# Substitutions in an antibody Fv directed at a cupin barrel protein

The target is a Cupin 2 conserved barrel domain-containing protein. Its site consists mostly of β-strands, which present hydrophobic side chains, polar groups and accessible backbone. All structures and binding outcomes described here are computed rather than measured.

Target sequence: MAADAVQVAPDAYKVLFENDRVRLLEARLQPGATTAMHHHHDNLVYNLADGQAAFTDESGATVEVSLVAGSTMWSPAVDHSTHNTGSTEVRSLIFELKRPASN

Starting Fv: VH: EVQLVQSGAEVKKPGESLKISCKGSGYTFTKYYIGWVRQMPGKGLEWMGIIKPSDSKTRYSPSFQGQVTISADKSITTAYLQWSSLKASDTAMYYCARLNSKLSRAMDHWGQGTLVTVSS VL: DIVMTQTPLSSPVTLGQPASISCRSSQSLEYIYDILTLYWLQQRPGQPPRLLIYEASKRDSGVPDRFSGSGAGTDFTLKISRVEAEDVGVYYCMQSRKLPLTFGGGTKVEIK

Predicted complex (target, then binder):
Amino acid sequence: MAADAVQVAPDAYKVLFENDRVRLLEARLQPGATTAMHHHHDNLVYNLADGQAAFTDESGATVEVSLVAGSTMWSPAVDHSTHNTGSTEVRSLIFELKRPASN
Amino acid sequence: EVQLVQSGAEVKKPGESLKISCKGSGYTFTKYYIGWVRQMPGKGLEWMGIIKPSDSKTRYSPSFQGQVTISADKSITTAYLQWSSLKASDTAMYYCARLNSKLSRAMDHWGQGTLVTVSS
Amino acid sequence: DIVMTQTPLSSPVTLGQPASISCRSSQSLEYIYDILTLYWLQQRPGQPPRLLIYEASKRDSGVPDRFSGSGAGTDFTLKISRVEAEDVGVYYCMQSRKLPLTFGGGTKVEIK
């Protein structure tokens, strides 16, 4: 499991709120910028701007996603690197769901 | 127009080497992975491996690791599949295909195929 | 490795009637952001494979709307609403969720 997103890419991810159940991140990535491999919990993304990003996992598998302002996207917990393949800033809110303690 | 043009059919004997080619045109060659797929006579499709031409990093199917070499020459927009010593069981149709990350790694364009026949 | 199982192996169909092809994966093909990493390919007799459907349900450019894909998780379906003569061939599902990339065994569609 890769290191936490805020630890790995503090220039891309800013913590807006955090408690024992959730963490809200603001993601910002300038055109052409990349992050190193990092970990997110299960998360819901709300996109603040139109954009284009590529997500690459540890196997090298890459998917490219169009981001639409006002749209939402779900992701299970993931290790990935990110790359802004568009011409504008990627800007999103990421609502991470922390798992409750197991019985 | 995106095209992948493969080298012509080959008839070989066991133990001979072979290198077949896949030339891409009509797109930026280094932006897309190239994959190789085997189809044995009358059989289905088998993924052999992929290459990223920009840095030549390759990933092989475990079934083909050590059996073939995948390479690319980005200066002439060409990918290659190579055997150092062919076996009769290598007789098959071989396709190259472009993987498109914008289509979630779909193989969106395919070469016409290269028939390789290995017999004594 | 993710095993892809297609049914039926052969689908003889009367011209103009529907065909339905099933593909089941041994693991979920759901990836980030609701991306479904499932594809359908068509291979007409004597021709290379051709992309029909990507992300389980999205038609590639130039694919007629009589082809539709559906499903999620581990269960996927390709439907041809009205089979035409040009639709004869073998159809493969493929996954790109994990390496190695793997294909279903194929379904032969033919006119009876």
């Amino acid at each position: 499991m890769a290191a936490d997103a805020v630890q790995v890419a503090p220039d891309a991810y800013k913590v807006l709120f955090e408690n024992d159940r959730v963490r809200l991140l603001e993601a910002r990535l300038q055109p052409g910028a990349t992050t190193a491999m990092h970990h997110h919990h299960d998360n819901l993304v709300y996109n603040l701007a139109d954009g284009q990003a590529a997500f690459t996992d540890e196997s090298g598998a890459t998917v490219e996603v169009s981001l639409v302002a006002g749209s939402t996207m779900w992701s299970p917990a993931v290790d990935h690197s990110t790359h802004n393949t568009g011409s504008t800033e990627v800007r999103s809110l990421i609502f991470e769901l922390k798992r409750p303690a197991s019985n | 127009e995106v095209q992948l043009v493969q080298s012509g059919a080959e008839v070989k004997k066991p133990g001979e080497s072979l290198k077949i080619s896949c030339k891409g045109s009509g797109y930026t060659f280094t932006k897309y992975y190239i994959g190789w797929v085997r189809q044995m006579p009358g059989k289905g499709l088998e993924w052999m491996g992929i290459i990223k031409p920009s840095d030549s990093k390759t990933r092989y199917s475990p079934s083909f690791q050590g059996q073939v070499t995948i390479s690319a020459d980005k200066s002439i927009t060409t990918a290659y599949l190579q055997w150092s010593s062919l076996k009769a069981s290598d007789t098959a149709m071989y396709y190259c295909a472009r993987l498109n990350s914008k289509l979630s790694r779909a193989m969106d364009h395919w070469g016409q195929g290269t028939l390789v026949t290995v017999s004594s | 490795d993710i095993v892809m199982t297609q049914t039926p192996l052969s689908s003889p169909v009367t011209l103009g009637q529907p065909a339905s092809i099933s593909c089941r994966s041994s693991q979920s093909l759901e990836y980030i952001y609701d991306i479904l990493t499932l594809y359908w390919l068509q291979q007409r007799p004597g021709q290379p494979p051709r992309l029909l459907i990507y992300e389980a349900s999205k038609r590639d450019s130039g694919v007629p709307d009589r082809f539709s894909g559906s499903g999620a998780g581990t269960d996927f379906t390709l439907k041809i609403s009205r089979v035409e003569a040009e639709d004869v061939g073998v159809y493969y599902c493929m996954q790109s969720r994990k390496l190695p990339l793997t294909f279903g065994g194929g379904t032969k569609v033919e006119i009876k």

Numbering is sequential along each chain, and binder residues are labelled heavy or light. Initially, CDR-L1 lies against target Phe55, Val63 and the strand around Trp74, while CDR-H3 runs along target Ala61 to Glu64. Each step is compared with the baseline, the best design so far.

## Step 1: light Y31F, Y33H and D34E

The binder is changed by light Y31F, Y33H and D34E, and a large impairment of predicted binding follows. In the baseline, light Tyr31 touches target Val63, light Tyr33 covers target Val45, Phe55, Met73 and Ser75, and light Asp34 grazes target Trp74. The variant cannot be placed reliably. A smaller, more polar histidine may suit this patch poorly, but no substitution is isolated.

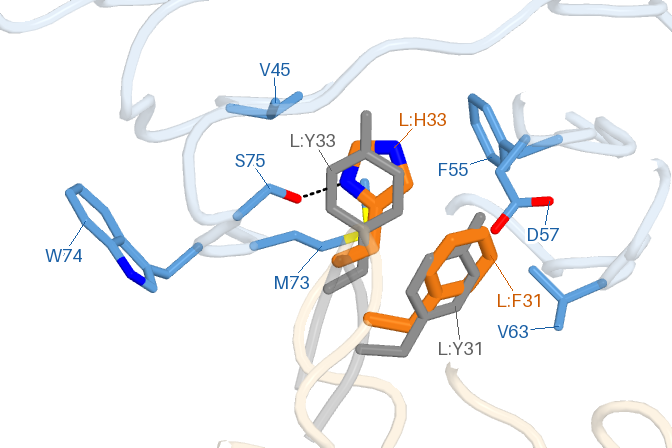
Light Y33H and Y31F near target Phe55, Val63 and Trp74, with old side chains gray, new ones orange and target residues blue. In every panel, a dashed line is a polar contact in that particular model; the description keeps to bonds found in a majority of the models.

## Step 2: light Y33I, D34W and I35M

Once light Y33I, D34W and I35M are introduced, the Fv is predicted to become a far weaker binder. They remove the light Tyr33 ring, add bulk beside it and replace light Ile35, which rests on target Val63. The loop may no longer fit, although no dependable pose is available to show this.

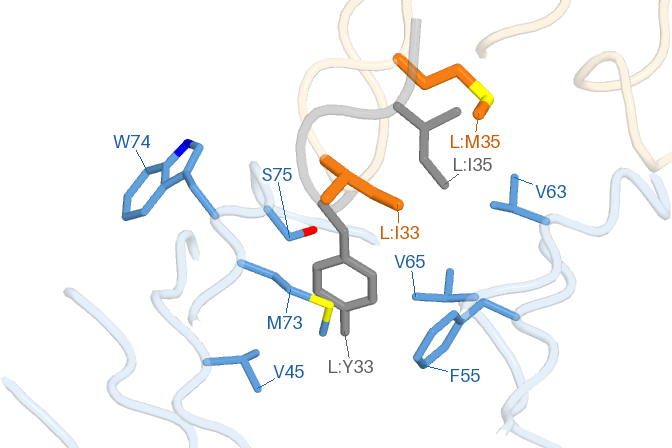
Light Y33I and I35M near target Phe55, Val63 and Met73.

## Step 3: light L99Y

With light L99Y in place, modelled binding is stronger than for the baseline. The leucine, in CDR-L3, scarcely reaches target Ser59, whereas tyrosine packs against both Ser59 and Ala61. Its longer side chain plausibly closes a gap, and the substitution is carried forward.

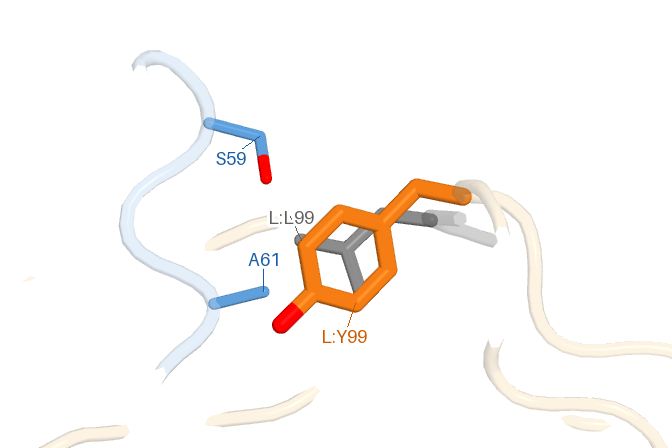
Light L99Y with target Ser59 and Ala61.

## Step 4: heavy S101F

CDR-H3 is changed by heavy S101F, and predicted binding is impaired. The backbone hydrogen bond to target Glu64 survives, but the serine's packing against target Thr62 and Val63 disappears. Light Tyr99 also loses target Ala61, while light Tyr31 gains target Asp57. In this setting, the ring seems to disturb the surrounding fit.

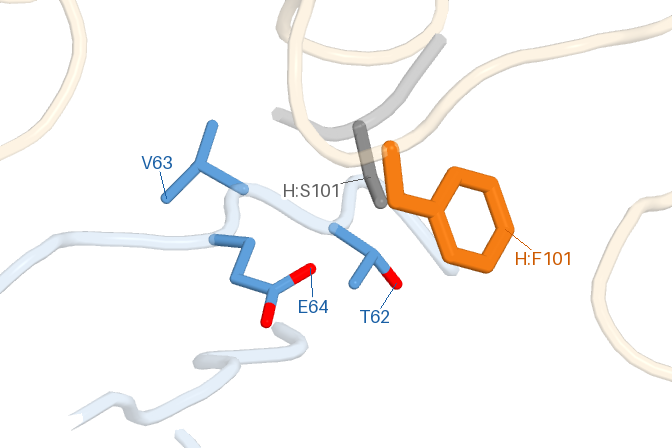
Heavy S101F with target Thr62, Val63 and Glu64.

## Step 5: heavy R59H and light I32W

Once heavy R59H and light I32W are introduced, the Fv is expected to bind far more weakly. Previously, heavy Arg59 in CDR-H2 meets target Ser59, and light Ile32 sits against target Phe55, Ser75 and Val78. Tryptophan may be too bulky there, but the new pose is uncertain and either substitution could be responsible.

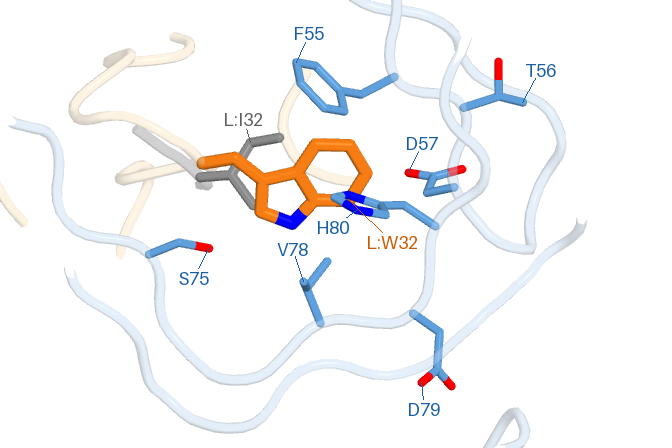
Light I32W near target Phe55, Val78 and His80.

## Step 6: heavy R105E and light I32E

With heavy R105E and light I32E in place, computed binding is far weaker than for the baseline. Glutamates replace an arginine lying on target Ala61 and Thr62 and an isoleucine in largely nonpolar surroundings. No convincing pose emerges, so lost packing and the cost of burying charge remain only possible causes.

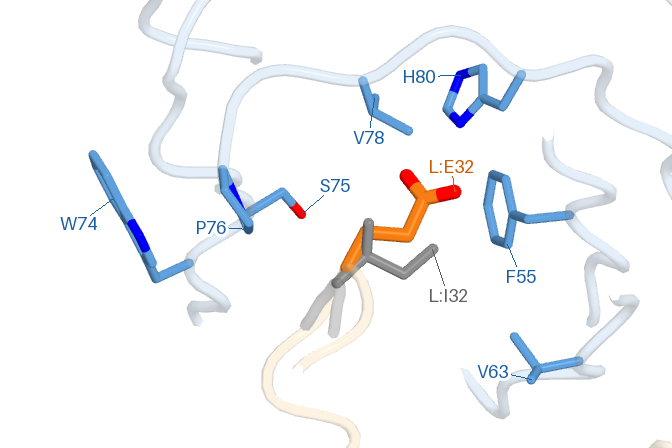
Light I32E near target Phe55, Ser75, Val78 and His80.

## Step 7: heavy R105E, light Y31F and light I32E

The binder is changed by heavy R105E, light Y31F and light I32E, and predicted binding is enhanced. Light Phe31 keeps the tyrosine's contact with target Val63 and adds Phe55, Asp57 and Ala61. Light Glu32 retains target Phe55 and hydrogen-bonds to His80. Heavy Glu105 only brushes target Thr62, and light Tyr99 loses its packing on target Ser59 and Ala61.

Only light Y31F separates this variant from step 6, so it makes the difference in this background. Removing the hydroxyl probably lets the ring settle against nonpolar surface without burying a polar group. All three substitutions enter the baseline.

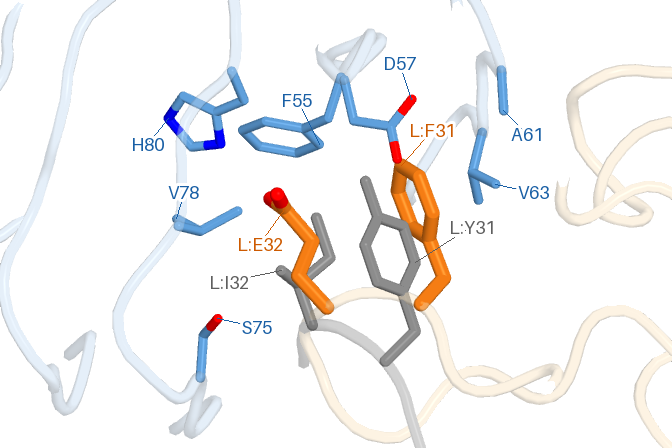
Light I32E and Y31F with target Phe55, Asp57, Val63 and His80.

## Step 8: heavy R59W

Once heavy R59W is introduced, the Fv becomes a far weaker binder in the prediction. The arginine only skims target Ser59 and Gly60, and tryptophan finds no lasting contact. Light Tyr33 also stops packing against target Trp74. These modest changes do not fully explain so large a loss.

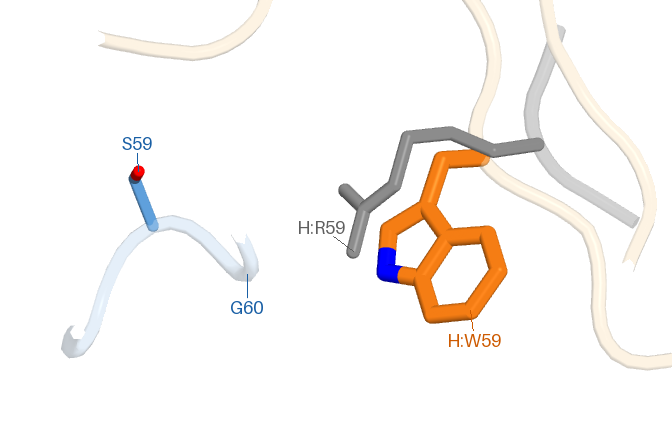
Heavy R59W with target Ser59 and Gly60.

## Step 9: heavy S104A

With heavy S104A in place, predicted binding is about the same as for the baseline. Both residues contact target Val63, suggesting that the hydroxyl contributes little. The baseline keeps serine.

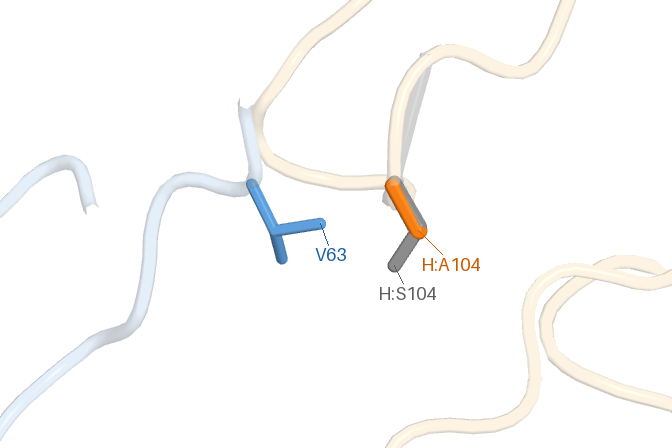
Heavy S104A with target Val63.

## Step 10: light Y33W

CDR-L1 is changed by light Y33W, and modelled binding suffers. Tryptophan preserves the tyrosine's contacts, including the backbone hydrogen bond to target Trp74, and also reaches Val45. However, light Glu32 loses target Phe55, so the larger ring may gain surface at its neighbour's expense.

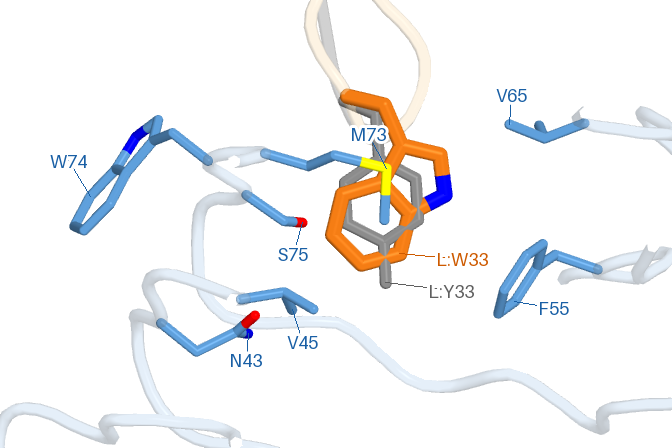
Light Y33W with target Val45, Phe55, Met73 and Trp74.

## Step 11: light F31L and E32Y

Once light F31L and E32Y are introduced, far weaker binding is predicted. The pair removes both the ring spanning target Phe55 and Val63 and the carboxylate facing target His80. Either loss could matter, and the variant's placement is too uncertain to distinguish them.

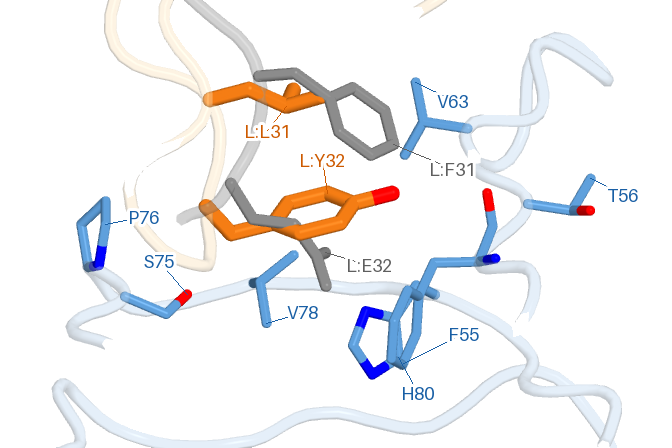
Light E32Y and F31L near target Phe55, Val63 and His80.

## Step 12: heavy S101I, light F31S and light S96R

With heavy S101I, light F31S and light S96R in place, computed binding falls far below the baseline. Beforehand, heavy Ser101 hydrogen-bonds to target Glu64 and light Ser96 lightly touches target Ala61. Losing the well-packed light Phe31 ring is a plausible cause, but the substitutions are confounded and yield no trustworthy pose.

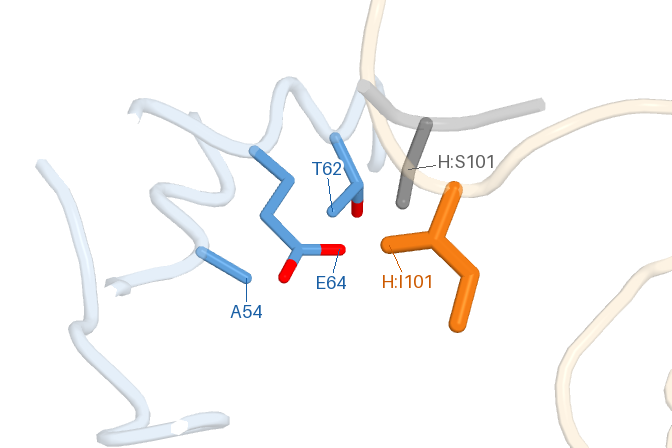
Heavy S101I near target Ala54, Thr62 and Glu64, with the variant laid onto the earlier pose.

## Step 13: light Y33V

The binder is changed by light Y33V, and a large predicted impairment follows. Valine still touches target Phe55 and Met73 and keeps the backbone bond to Trp74, but no longer packs against Trp74 or Ser75. New contacts, including a backbone hydrogen bond to target Ser75, do not compensate. A short, branched side chain apparently cannot replace the ring's broad coverage.

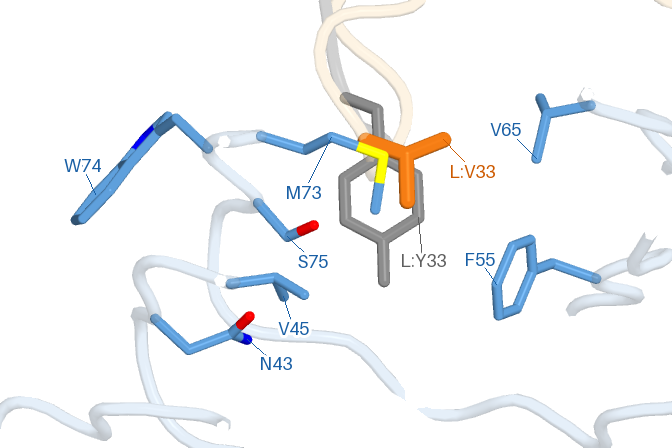
Light Y33V with target Phe55, Met73, Trp74 and Ser75.

## Step 14: heavy S101F and S104A

Once heavy S101F and S104A are introduced, the Fv is predicted to become a tighter binder. Heavy Phe101 gives up the serine's side-chain hydrogen bond to target Glu64, keeps the backbone one and packs against target Thr62. Heavy Ala104 stays on target Val63. Heavy Glu105 gains a hydrogen bond to the target Thr62 backbone, and light Lys98 reaches target Ser59.

Alone, heavy S104A is neutral, and heavy S101F is harmful on an earlier baseline. The ring's benefit therefore seems to depend on the alanine, the step 7 substitutions or both. The pair is carried forward.

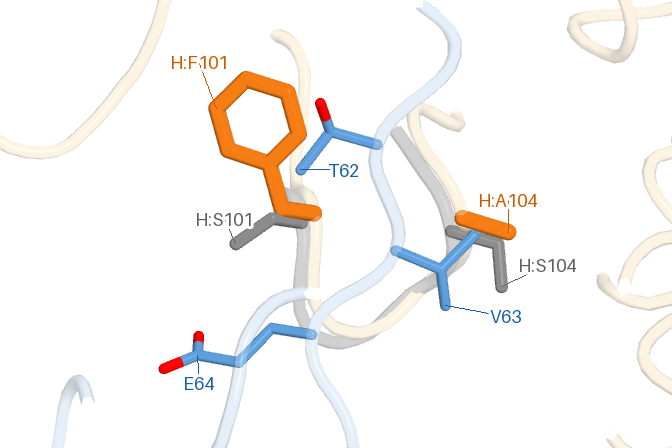
Heavy S101F and S104A with target Thr62, Val63 and Glu64.

## Step 15: light D34G

With light D34G in place, modelled binding is weaker than for the baseline. Neither residue does more than graze target Trp74, but adjacent light Tyr33 loses its backbone hydrogen bond to that tryptophan. Although light Glu32 gains target Val78, glycine's flexibility may loosen the loop where it pairs with the strand.

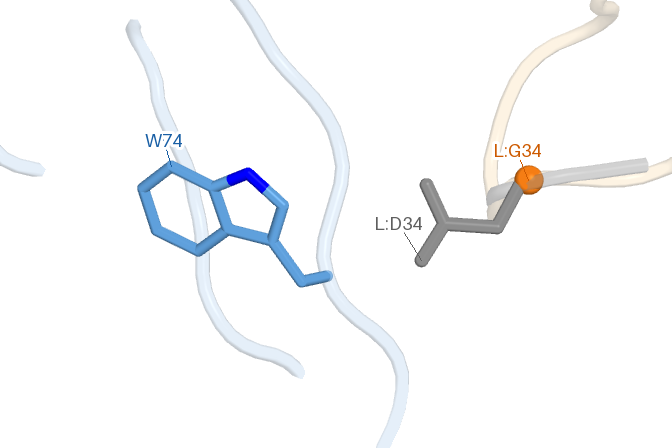
Light D34G with target Trp74.

## Step 16: heavy K52D, heavy R59W and light D34G

The binder is changed by heavy K52D, heavy R59W and light D34G, and predicted binding is greatly impaired. Neither CDR-H2 position holds a stable target contact before or after, and light residue 34 remains marginal. Elsewhere, light Tyr33 loses packing against target Trp74, and light Arg97 loses its backbone hydrogen bond to target Ser59. The harm appears indirect, and two of these substitutions are already unfavourable singly.

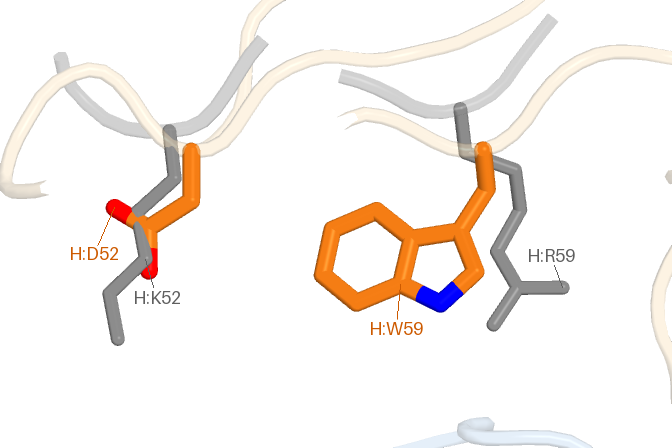
Heavy R59W and K52D, with no target residue close enough to be drawn.

## Step 17: heavy F101Y, light I35V and light S96R

Once heavy F101Y, light I35V and light S96R are introduced, the Fv is expected to be a far weaker binder. Light Val35 retains target Val63 and light Arg96 packs against target Ala61, but the pose shifts: heavy residue 101 now pairs its backbone with target Thr62 instead of Glu64. Heavy Lys102 gains a salt bridge to target Glu64, while heavy Ala104 loses target Val63 and light Phe31 loses target Phe55. The altered register probably costs more than it gains, though no single substitution can be blamed.

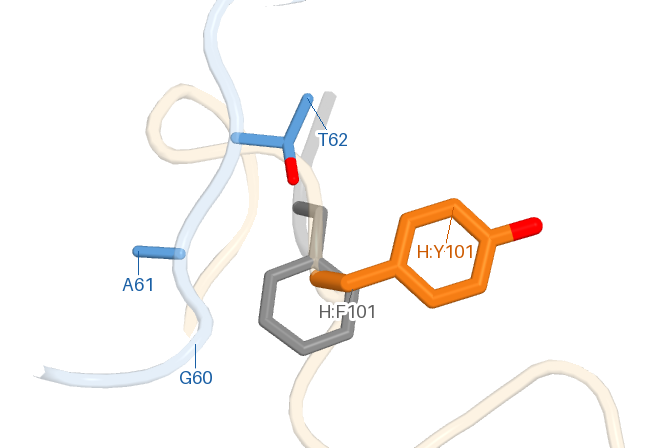
Heavy F101Y near target Gly60, Ala61 and Thr62, with the old binder laid onto the new pose.

## The resulting design

The best design is that of step 14, combining heavy S101F, S104A and R105E with light Y31F, I32E and L99Y. It is predicted to bind far better than the starting Fv, with moderate confidence in the modelled interface.

Final Fv: VH: EVQLVQSGAEVKKPGESLKISCKGSGYTFTKYYIGWVRQMPGKGLEWMGIIKPSDSKTRYSPSFQGQVTISADKSITTAYLQWSSLKASDTAMYYCARLNFKLAEAMDHWGQGTLVTVSS VL: DIVMTQTPLSSPVTLGQPASISCRSSQSLEFEYDILTLYWLQQRPGQPPRLLIYEASKRDSGVPDRFSGSGAGTDFTLKISRVEAEDVGVYYCMQSRKYPLTFGGGTKVEIK

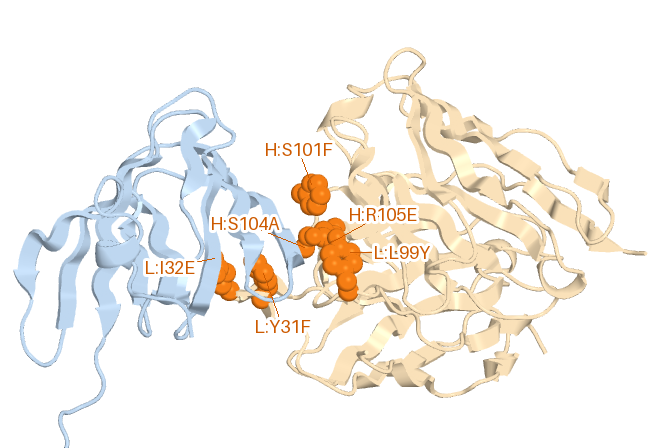
The whole final complex, with the target pale blue, the binder pale orange and side chains that differ from the start as orange spheres.

## What the target asks of a binder

The predictions favour aromatic CDR-L1 side chains of particular sizes: phenylalanine at light 31, spanning target Phe55 and Val63, and tyrosine at light 33, with its backbone bonded to target Trp74. Light Ile35 adds aliphatic packing on target Val63. Light Glu32 can engage target His80, but appears in improved designs only alongside light Phe31.

In CDR-H3, they favour backbone pairing between heavy residue 101 and target Glu64, with heavy Phe101 on target Thr62 accompanied by the small heavy Ala104. Heavy Lys102 and Glu105 supply hydrogen bonds to target Gln52 and Thr62, respectively. In CDR-L3, light Arg97 forms a salt bridge with target Asp57, while light Lys98 and Tyr99 cover target Ser59 and Gly60.

They disfavour valine or tryptophan at light 33, glycine at light 34, tryptophan at heavy 59 and a shifted strand register. Positions with little direct contact still deserve caution, and a substitution that fails in one background may merit retesting in another.